# Minibinder substitutions against a Staphylococcaceae phage head-tail adapter protein

Target, the head-tail adapter protein or possibly one domain of it: MFDYMNEYPHTIEYGSIQKVGKYPNQKEGFVATGKVQGFMDTLNSFEQLQFHQMNMTVSRSLFTPYTFKFNPKKTYFKYDDKVYQCVSDLNDQGGMNEVNQTMLQVTNYGQD

Starting minibinder: SDEFLRALFDVLADPGLSPEEKRRRAREVVARFVRRGLLSPEVAERIERRIEEEFERRRGLLRAAEGSAPGARAVLYRFFARQAAEAVAEELQ

Predicted complex (target, then binder):
Amino acid sequence: MFDYMNEYPHTIEYGSIQKVGKYPNQKEGFVATGKVQGFMDTLNSFEQLQFHQMNMTVSRSLFTPYTFKFNPKKTYFKYDDKVYQCVSDLNDQGGMNEVNQTMLQVTNYGQD
Amino acid sequence: SDEFLRALFDVLADPGLSPEEKRRRAREVVARFVRRGLLSPEVAERIERRIEEEFERRRGLLRAAEGSAPGARAVLYRFFARQAAEAVAEELQ
Repeated sequence: MFDYMNEYPHTIEYGSIQKVGKYPNQKEGFVATGKVQGFMDTLNSFEQLQFHQMNMTVSRSLFTPYTFKFNPKKTYFKYDDKVYQCVSDLNDQGGMNEVNQTMLQVTNYGQD
Repeated sequence: SDEFLRALFDVLADPGLSPEEKRRRAREVVARFVRRGLLSPEVAERIERRIEEEFERRRGLLRAAEGSAPGARAVLYRFFARQAAEAVAEELQ
């Protein structure tokens, strides 16, 4: 397969939020469990406004292979020094168990 | 072959072309390479059958792409194009 055909060019960390540091200055922070190859898409202003009207703040959408399984309620993603939480389920694009799309919202955990 | 697969991929992945336009343009790519003597008519026939099979197999994904925002459409079309190009590469062997 040639590099120009790769639909998943981005290396994205995934993991959880855990307490880091020592008492009494512990803070919640992102702790990576692993990496996945995916596509971290950027929403335009119109798309962001549409989600905002549904009371959702969506910063990005994430495309991953269907075989990459995760729990959207517990899994966070780190990319380009920002940490994201999932605000949707994994949506099977086209219903053939090939590509999932998950909507993400940037968090404050990556701001240090 | 690398030239043909790249030309085919570029058509199929193009977010500005509808699935119907992709079908038409893909056939034009095949015909062009046959005229240039780079594909035999027999191989071209197998390739065109395989391309149509990929369009039919992924009708749902192509509909999802059509209904998506431009970035999502680009990703889904690239996935489709890669699958189709891999299928076509098998026919070239």

All structures and binding outcomes here were computed, and none was measured experimentally.

## Design 1: aspartate 2 to asparagine, arginine 57 to alanine, phenylalanine 79 to leucine

The binder's Asp2 rested against the target's Phe2, Arg57 against its Met96, and Phe79 against its Glu7, Glu98 and Val99. The variant was predicted to bind far worse than the starting design. No reliable complex emerged, so the cause was unclear, though two side chains that touched the target had shrunk. The starting design remained the running best.

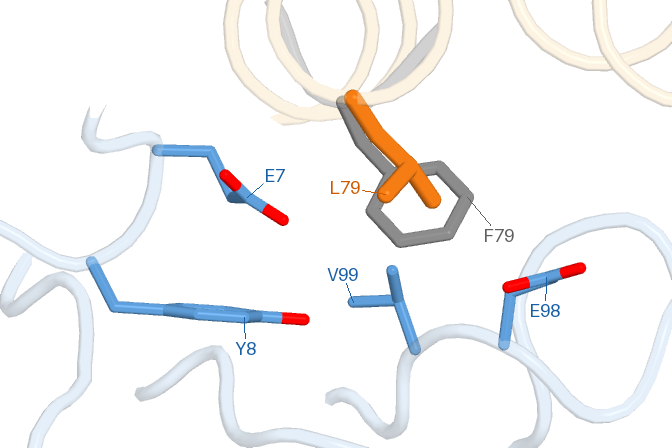
Phenylalanine 79 to leucine near the target's Glu7, Glu98 and Val99, with the old side chain gray, the new one orange and target residues blue. Only one of the repeated predictions is pictured each time, with dashes for its possible hydrogen bonds; the text follows the consensus of the predictions, so the two can differ.

## Design 2: valine 75 to phenylalanine, phenylalanine 79 to tyrosine

On the binder's fourth helix, Val75 touched the target's Phe39 and Phe63, one turn from Phe79. The predicted outcome was an improvement, making this the running best. Phe75 kept both aromatic partners and also reached the target's Glu7, Tyr8 and Val99, while Tyr79 kept the contacts of Phe79. The larger ring at 75 probably filled a hydrophobic patch more completely, though neither substitution was tested alone.

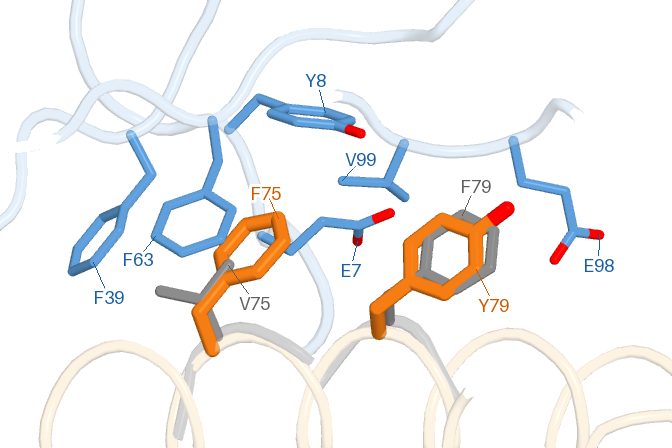
Valine 75 to phenylalanine and phenylalanine 79 to tyrosine, with the target's Tyr8, Phe39, Phe63 and Val99.

## Design 3: alanine 69 to glycine, tyrosine 77 to phenylalanine

The binder's loop residue Ala69 lay against the target's Glu47, while Tyr77 had no stable partner. These substitutions improved predicted affinity and were carried forward. Gly69 only grazed Glu47, Phe77 still made no lasting contact, and the binder's Leu76 gained the target's Phe63. Glycine may have let the loop and neighboring helix settle better.

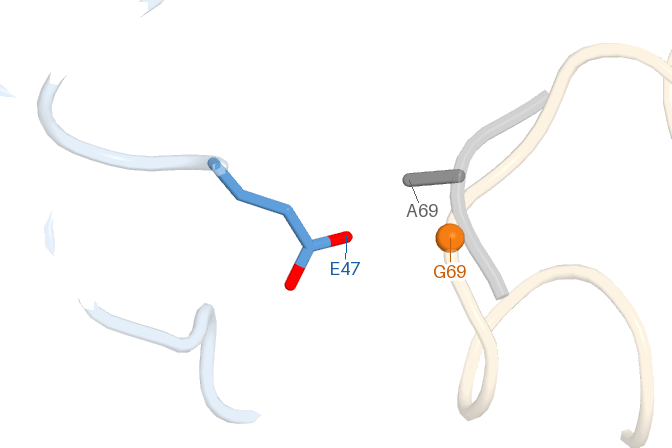
Alanine 69 to glycine beside the target's Glu47.

## Design 4: leucine 61 to lysine, proline 70 to valine

The binder's Leu61, in helix 3, brushed the target's Gln93, Gly94 and Glu98; Pro70 brushed its Asn44 and Glu47. The prediction was a large loss against the running best. Lys61 gained packing and a salt bridge to the target's Glu98, but Val70 had no steady partner and Leu76 left the target's Phe63. Proline may have been shaping the start of helix 4.

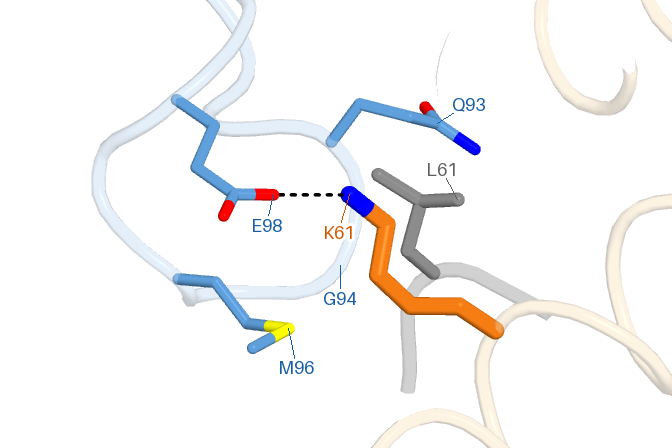
Leucine 61 to lysine near the target's Gly94, Met96 and Glu98.

## Design 5: aspartate 14 to serine, tyrosine 79 to arginine

The binder's Asp14 sat in a loop without steady target contact, while Tyr79 lay on the target's Glu7, Glu98 and Val99. With these substitutions, the binder was expected to bind less tightly than the running best. Arg79 formed salt bridges to both glutamates, but neighboring binder residues lost the target's Gln93 and Met5. A rigid ring may suit this site better than a flexible cation, although Ser14 could have contributed.

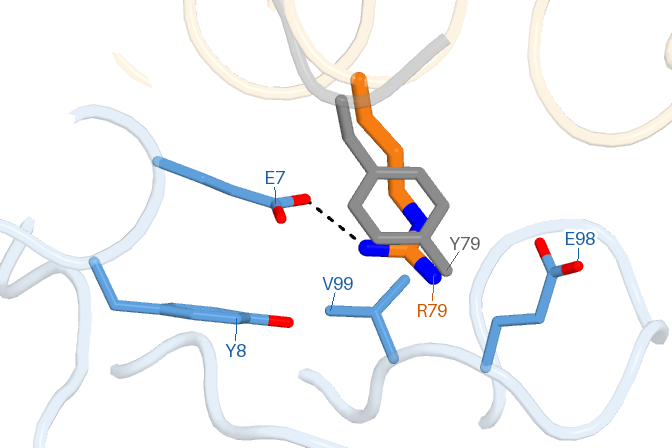
Tyrosine 79 to arginine near the target's Glu7, Glu98 and Val99.

## Design 6: arginine 58 to phenylalanine, alanine 72 to methionine

The binder's Arg58 formed a salt bridge with the target's Glu98. Ala72 touched the target's Phe63 and hydrogen-bonded through the backbone to its Asp41. The variant was predicted to bind far worse than the running best. It could not be placed reliably on the target; the lost charge pair or crowding at 72 might explain that.

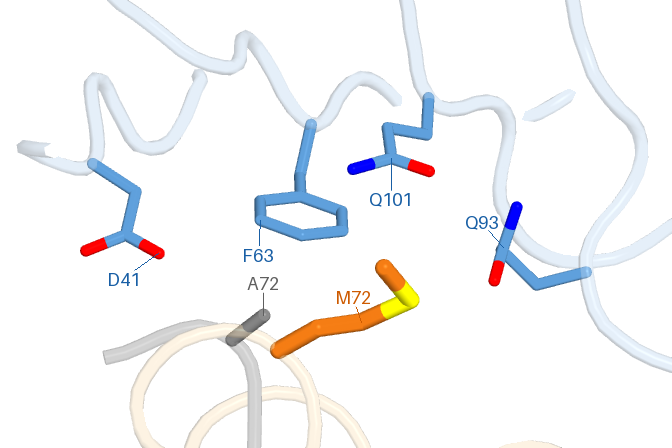
Alanine 72 to methionine near the target's Asp41 and Phe63.

## Design 7: arginine 57 to glutamine, tyrosine 79 to phenylalanine, glutamine 83 to arginine

The binder's Arg57 leaned on the target's Met96, Tyr79 covered its Glu7, Glu98 and Val99, and Gln83 grazed its Glu98. The computed outcome was an improvement, and this became the running best. Gln57 largely withdrew, Phe79 kept the same partners without the hydroxyl, and Arg83 formed a salt bridge with the target's Glu7. Adding charge beside an intact ring plausibly helped, though the three effects could not be separated.

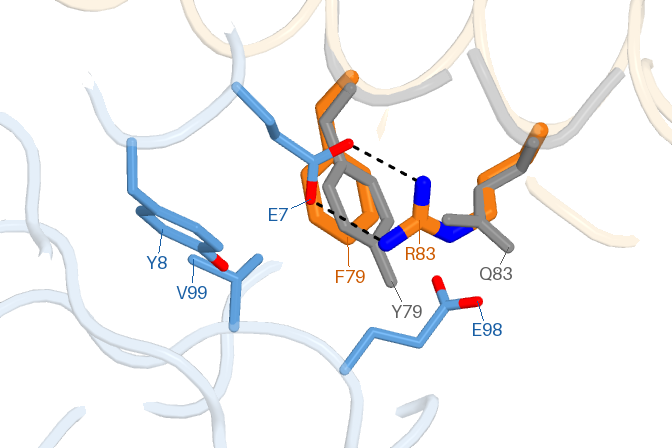
Tyrosine 79 to phenylalanine and glutamine 83 to arginine, with the target's Glu7, Glu98 and Val99.

## Design 8: leucine 5 to phenylalanine, phenylalanine 79 to arginine

In helix 1, the binder's Leu5 touched the target's Phe2; Phe79 lay on its Glu7, Glu98 and Val99. The pair weakened predicted affinity relative to the running best. Phe5 kept its partner. Arg79 bridged both glutamates but lost Val99, and the binder's Arg83 lost its salt bridge, suggesting that the arginines competed for the target's Glu7.

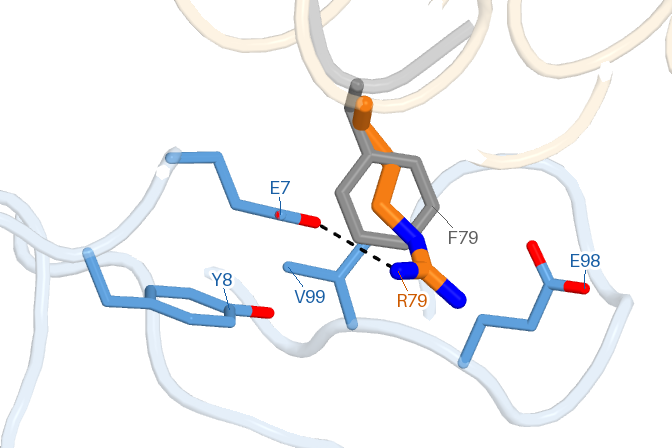
Phenylalanine 79 to arginine beside the target's Glu7, Glu98 and Val99.

## Design 9: phenylalanine 75 to alanine, phenylalanine 79 to methionine

These binder rings together covered the target's Glu7, Tyr8, Phe39, Phe63, Glu98 and Val99. The prediction was a large loss against the running best. No dependable binding arrangement was found, probably because removing both rings stripped out much of the hydrophobic interface.

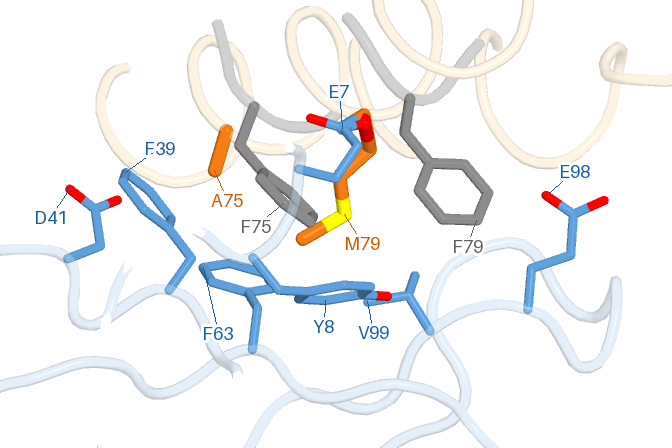
Phenylalanine 75 to alanine and phenylalanine 79 to methionine, with the target's Tyr8, Phe39, Phe63 and Val99.

## Design 10: glycine 69 to alanine, phenylalanine 75 to tryptophan

In the running best, Gly69 made a backbone hydrogen bond to the target's Glu47, and Phe75 nestled among its Tyr8, Phe39, Phe63 and Val99. The variant was expected to bind less tightly. Trp75 kept those partners and added a hydrogen bond to the target's Glu7 backbone, while Ala69 traded its hydrogen bond for packing. Either that trade or the bulkier ring could have been responsible.

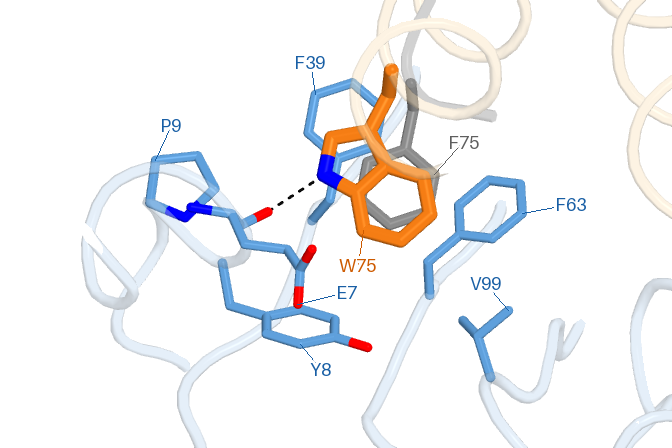
Phenylalanine 75 to tryptophan among the target's Glu7, Tyr8, Phe39 and Phe63.

## Design 11: arginine 58 to serine, proline 70 to arginine

The binder's Arg58 paired with the target's Glu98, and Pro70 skimmed its Asn44. This design was predicted to bind far worse than the running best. Neither new residue held a contact, and Arg83 lost its salt bridge to the target's Glu7. Weaker charge pairing was a likely contributor, perhaps along with the missing proline.

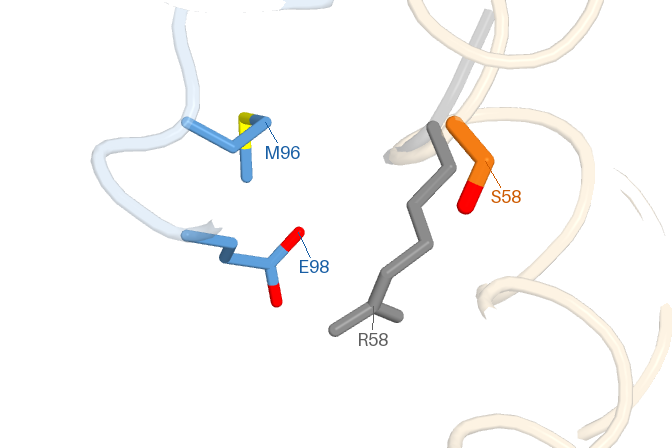
Arginine 58 to serine near the target's Met96 and Glu98.

## Design 12: arginine 58 to tyrosine, alanine 72 to histidine

The binder's Arg58 bridged to the target's Glu98, while Ala72 sat against its Asp41 and Phe63. The modelled outcome was a steep decline from the running best. Tyr58 hydrogen-bonded to the target's Glu98 and His72 to its Gln93, but the binder's Leu61 and Leu76 lost their packing. A neutral hydrogen bond may have replaced the salt bridge poorly, and histidine may have crowded a close approach.

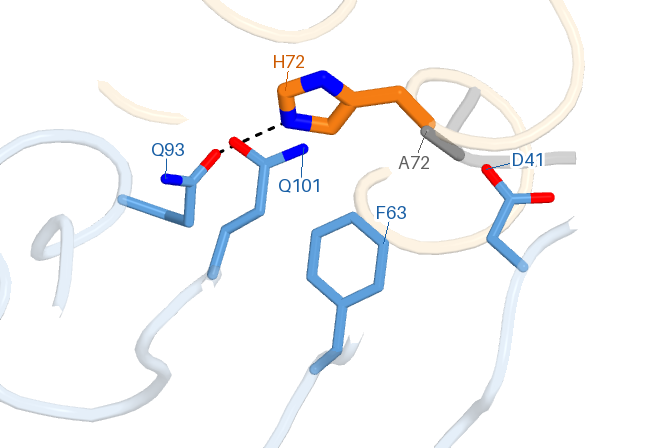
Alanine 72 to histidine near the target's Asp41, Phe63 and Gln93.

## Design 13: leucine 61 to isoleucine, glycine 69 to alanine

The binder's Leu61 touched the target's Gln93, and Gly69 hydrogen-bonded to its Glu47. The substitutions sharply weakened predicted affinity compared with the running best. Ile61 kept its partner, and Ala69 again swapped the hydrogen bond for packing. Such modest contact changes did not explain so large a drop.

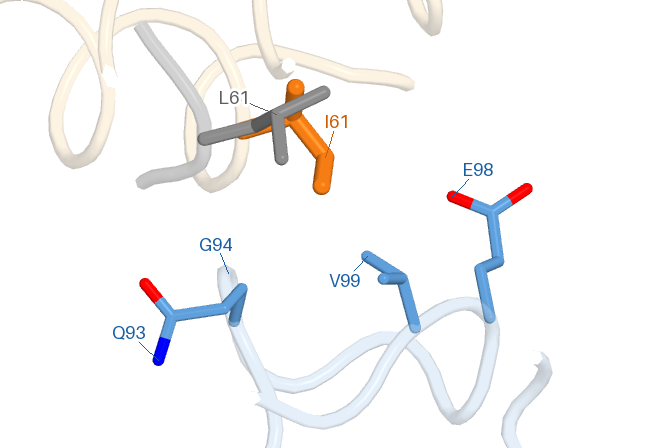
Leucine 61 to isoleucine near the target's Gln93.

## Design 14: leucine 76 to asparagine, arginine 82 to glutamate

The binder's Leu76 lay on the target's Phe63; Arg82 touched its Tyr4 and formed a salt bridge with its Glu7. The computed result was a large loss against the running best. Asn76 left Phe63 to hydrogen-bond with the target's Gln93, and Glu82 put a negative charge next to Glu7. Repulsion and lost hydrophobic packing probably both mattered.

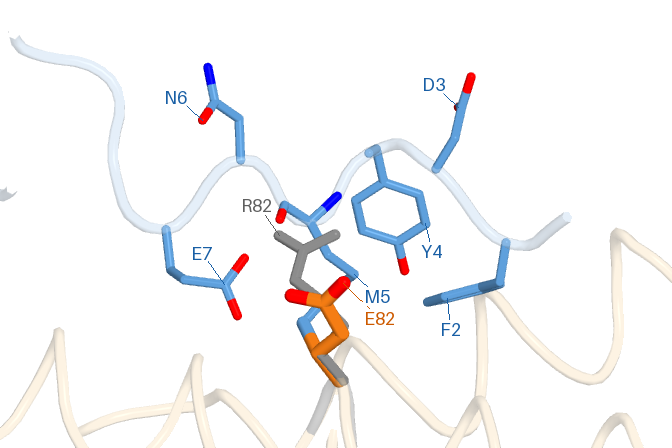
Arginine 82 to glutamate near the target's Tyr4 and Glu7.

## Design 15: phenylalanine 9 to isoleucine, phenylalanine 75 to tyrosine

The binder's Phe9 touched the target's Phe2, and Phe75 occupied the patch formed by its Tyr8, Phe39, Phe63 and Val99. The variant was expected to bind less tightly than the running best. Ile9 kept Phe2 and added the target's Met5. Tyr75 hydrogen-bonded to the target's Glu7 backbone but lost Tyr8 and Val99, and the binder's Arg82 lost its salt bridge. The hydroxyl may have pulled the ring out of place.

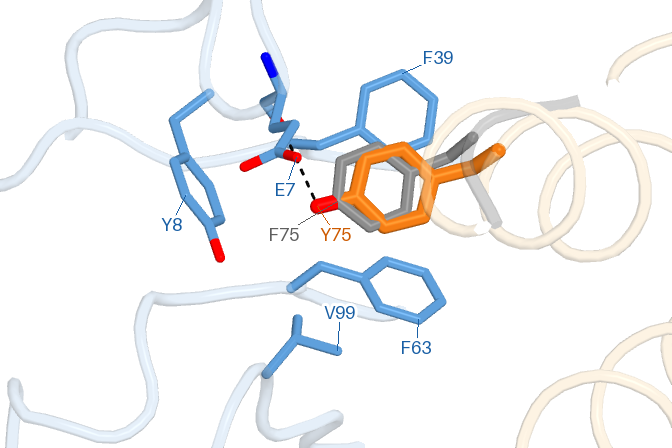
Phenylalanine 75 to tyrosine with the target's Glu7, Tyr8, Phe39, Phe63 and Val99.

## Design 16: aspartate 2 to glutamate, leucine 76 to isoleucine, alanine 85 to proline

The binder's Asp2 hydrogen-bonded to the target's Met1 backbone, Leu76 touched its Phe63, and Ala85 its Phe2. This design was predicted to bind far worse than the running best. Glu2 lost the hydrogen bond, while Ile76 and Pro85 kept their partners. Proline lacks the amide hydrogen that a helix needs, so it may have destabilized helix 4.

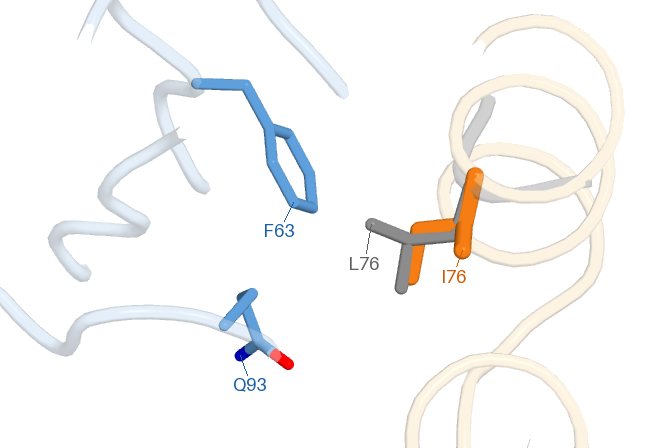
Leucine 76 to isoleucine near the target's Phe63 and Gln93.

## Design 17: aspartate 2 to histidine, phenylalanine 79 to arginine

The binder's Asp2 held the target's Met1 backbone, and Phe79 covered its Glu7, Glu98 and Val99. The predicted outcome was a steep decline from the running best. His2 had no stable partner. Arg79 bridged both glutamates, but the binder's Arg83 again lost its bridge to the target's Glu7, so the new charge seemed to displace an existing interaction.

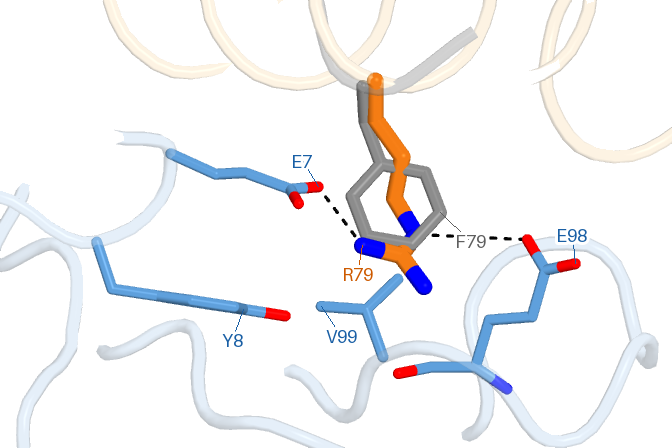
Phenylalanine 79 to arginine with the target's Glu7, Glu98 and Val99.

## The best design and what the target favors

Design 7 was the best overall, predicted to bind far better than the start, with a confidently modelled interface. It carried arginine 57 to glutamine, alanine 69 to glycine, valine 75 to phenylalanine, tyrosine 77 to phenylalanine and glutamine 83 to arginine.

Its sequence: SDEFLRALFDVLADPGLSPEEKRRRAREVVARFVRRGLLSPEVAERIERRIEEEFEQRRGLLRAAEGSGPGARAFLFRFFARRAAEAVAEELQ

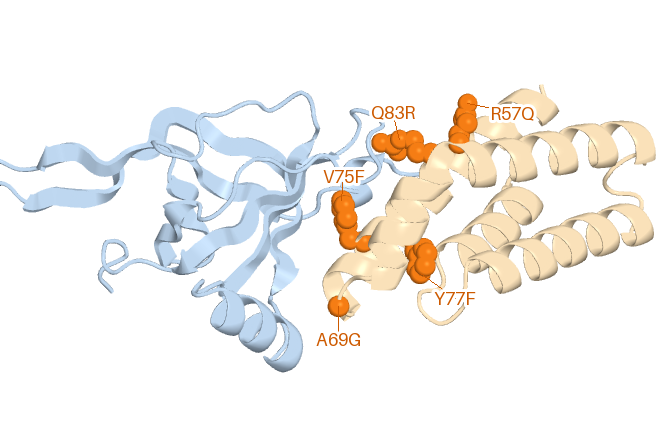
The whole final complex, with the target pale blue, the binder pale orange and side chains differing from the start as orange spheres.

Substitutions always came in groups, so single-position preferences remained inferences. The predictions favored a hydrophobic face on the binder's helix 4: phenylalanine at 75 against the target's Tyr8, Phe39, Phe63 and Val99, leucine at 76 against its Phe63, and an aromatic ring at 79 across its Glu7, Glu98 and Val99. Around that face, they favored arginine at 58 for the target's Glu98 and at 82 and 83 for its Glu7. Small residues at 69 and 72 allowed backbone hydrogen bonds to the target's Glu47 and Asp41, while the binder's Asp2, Leu5 and Phe9 held the target's N-terminus.

The predictions argued against arginine at 79, tyrosine or tryptophan at 75, bulk at 72, an acid at 82, proline at 85, and replacing the binder's Arg58, Leu61 or Pro70. Added salt bridges or hydrogen bonds were often not enough to improve predicted binding, particularly when existing contacts gave way.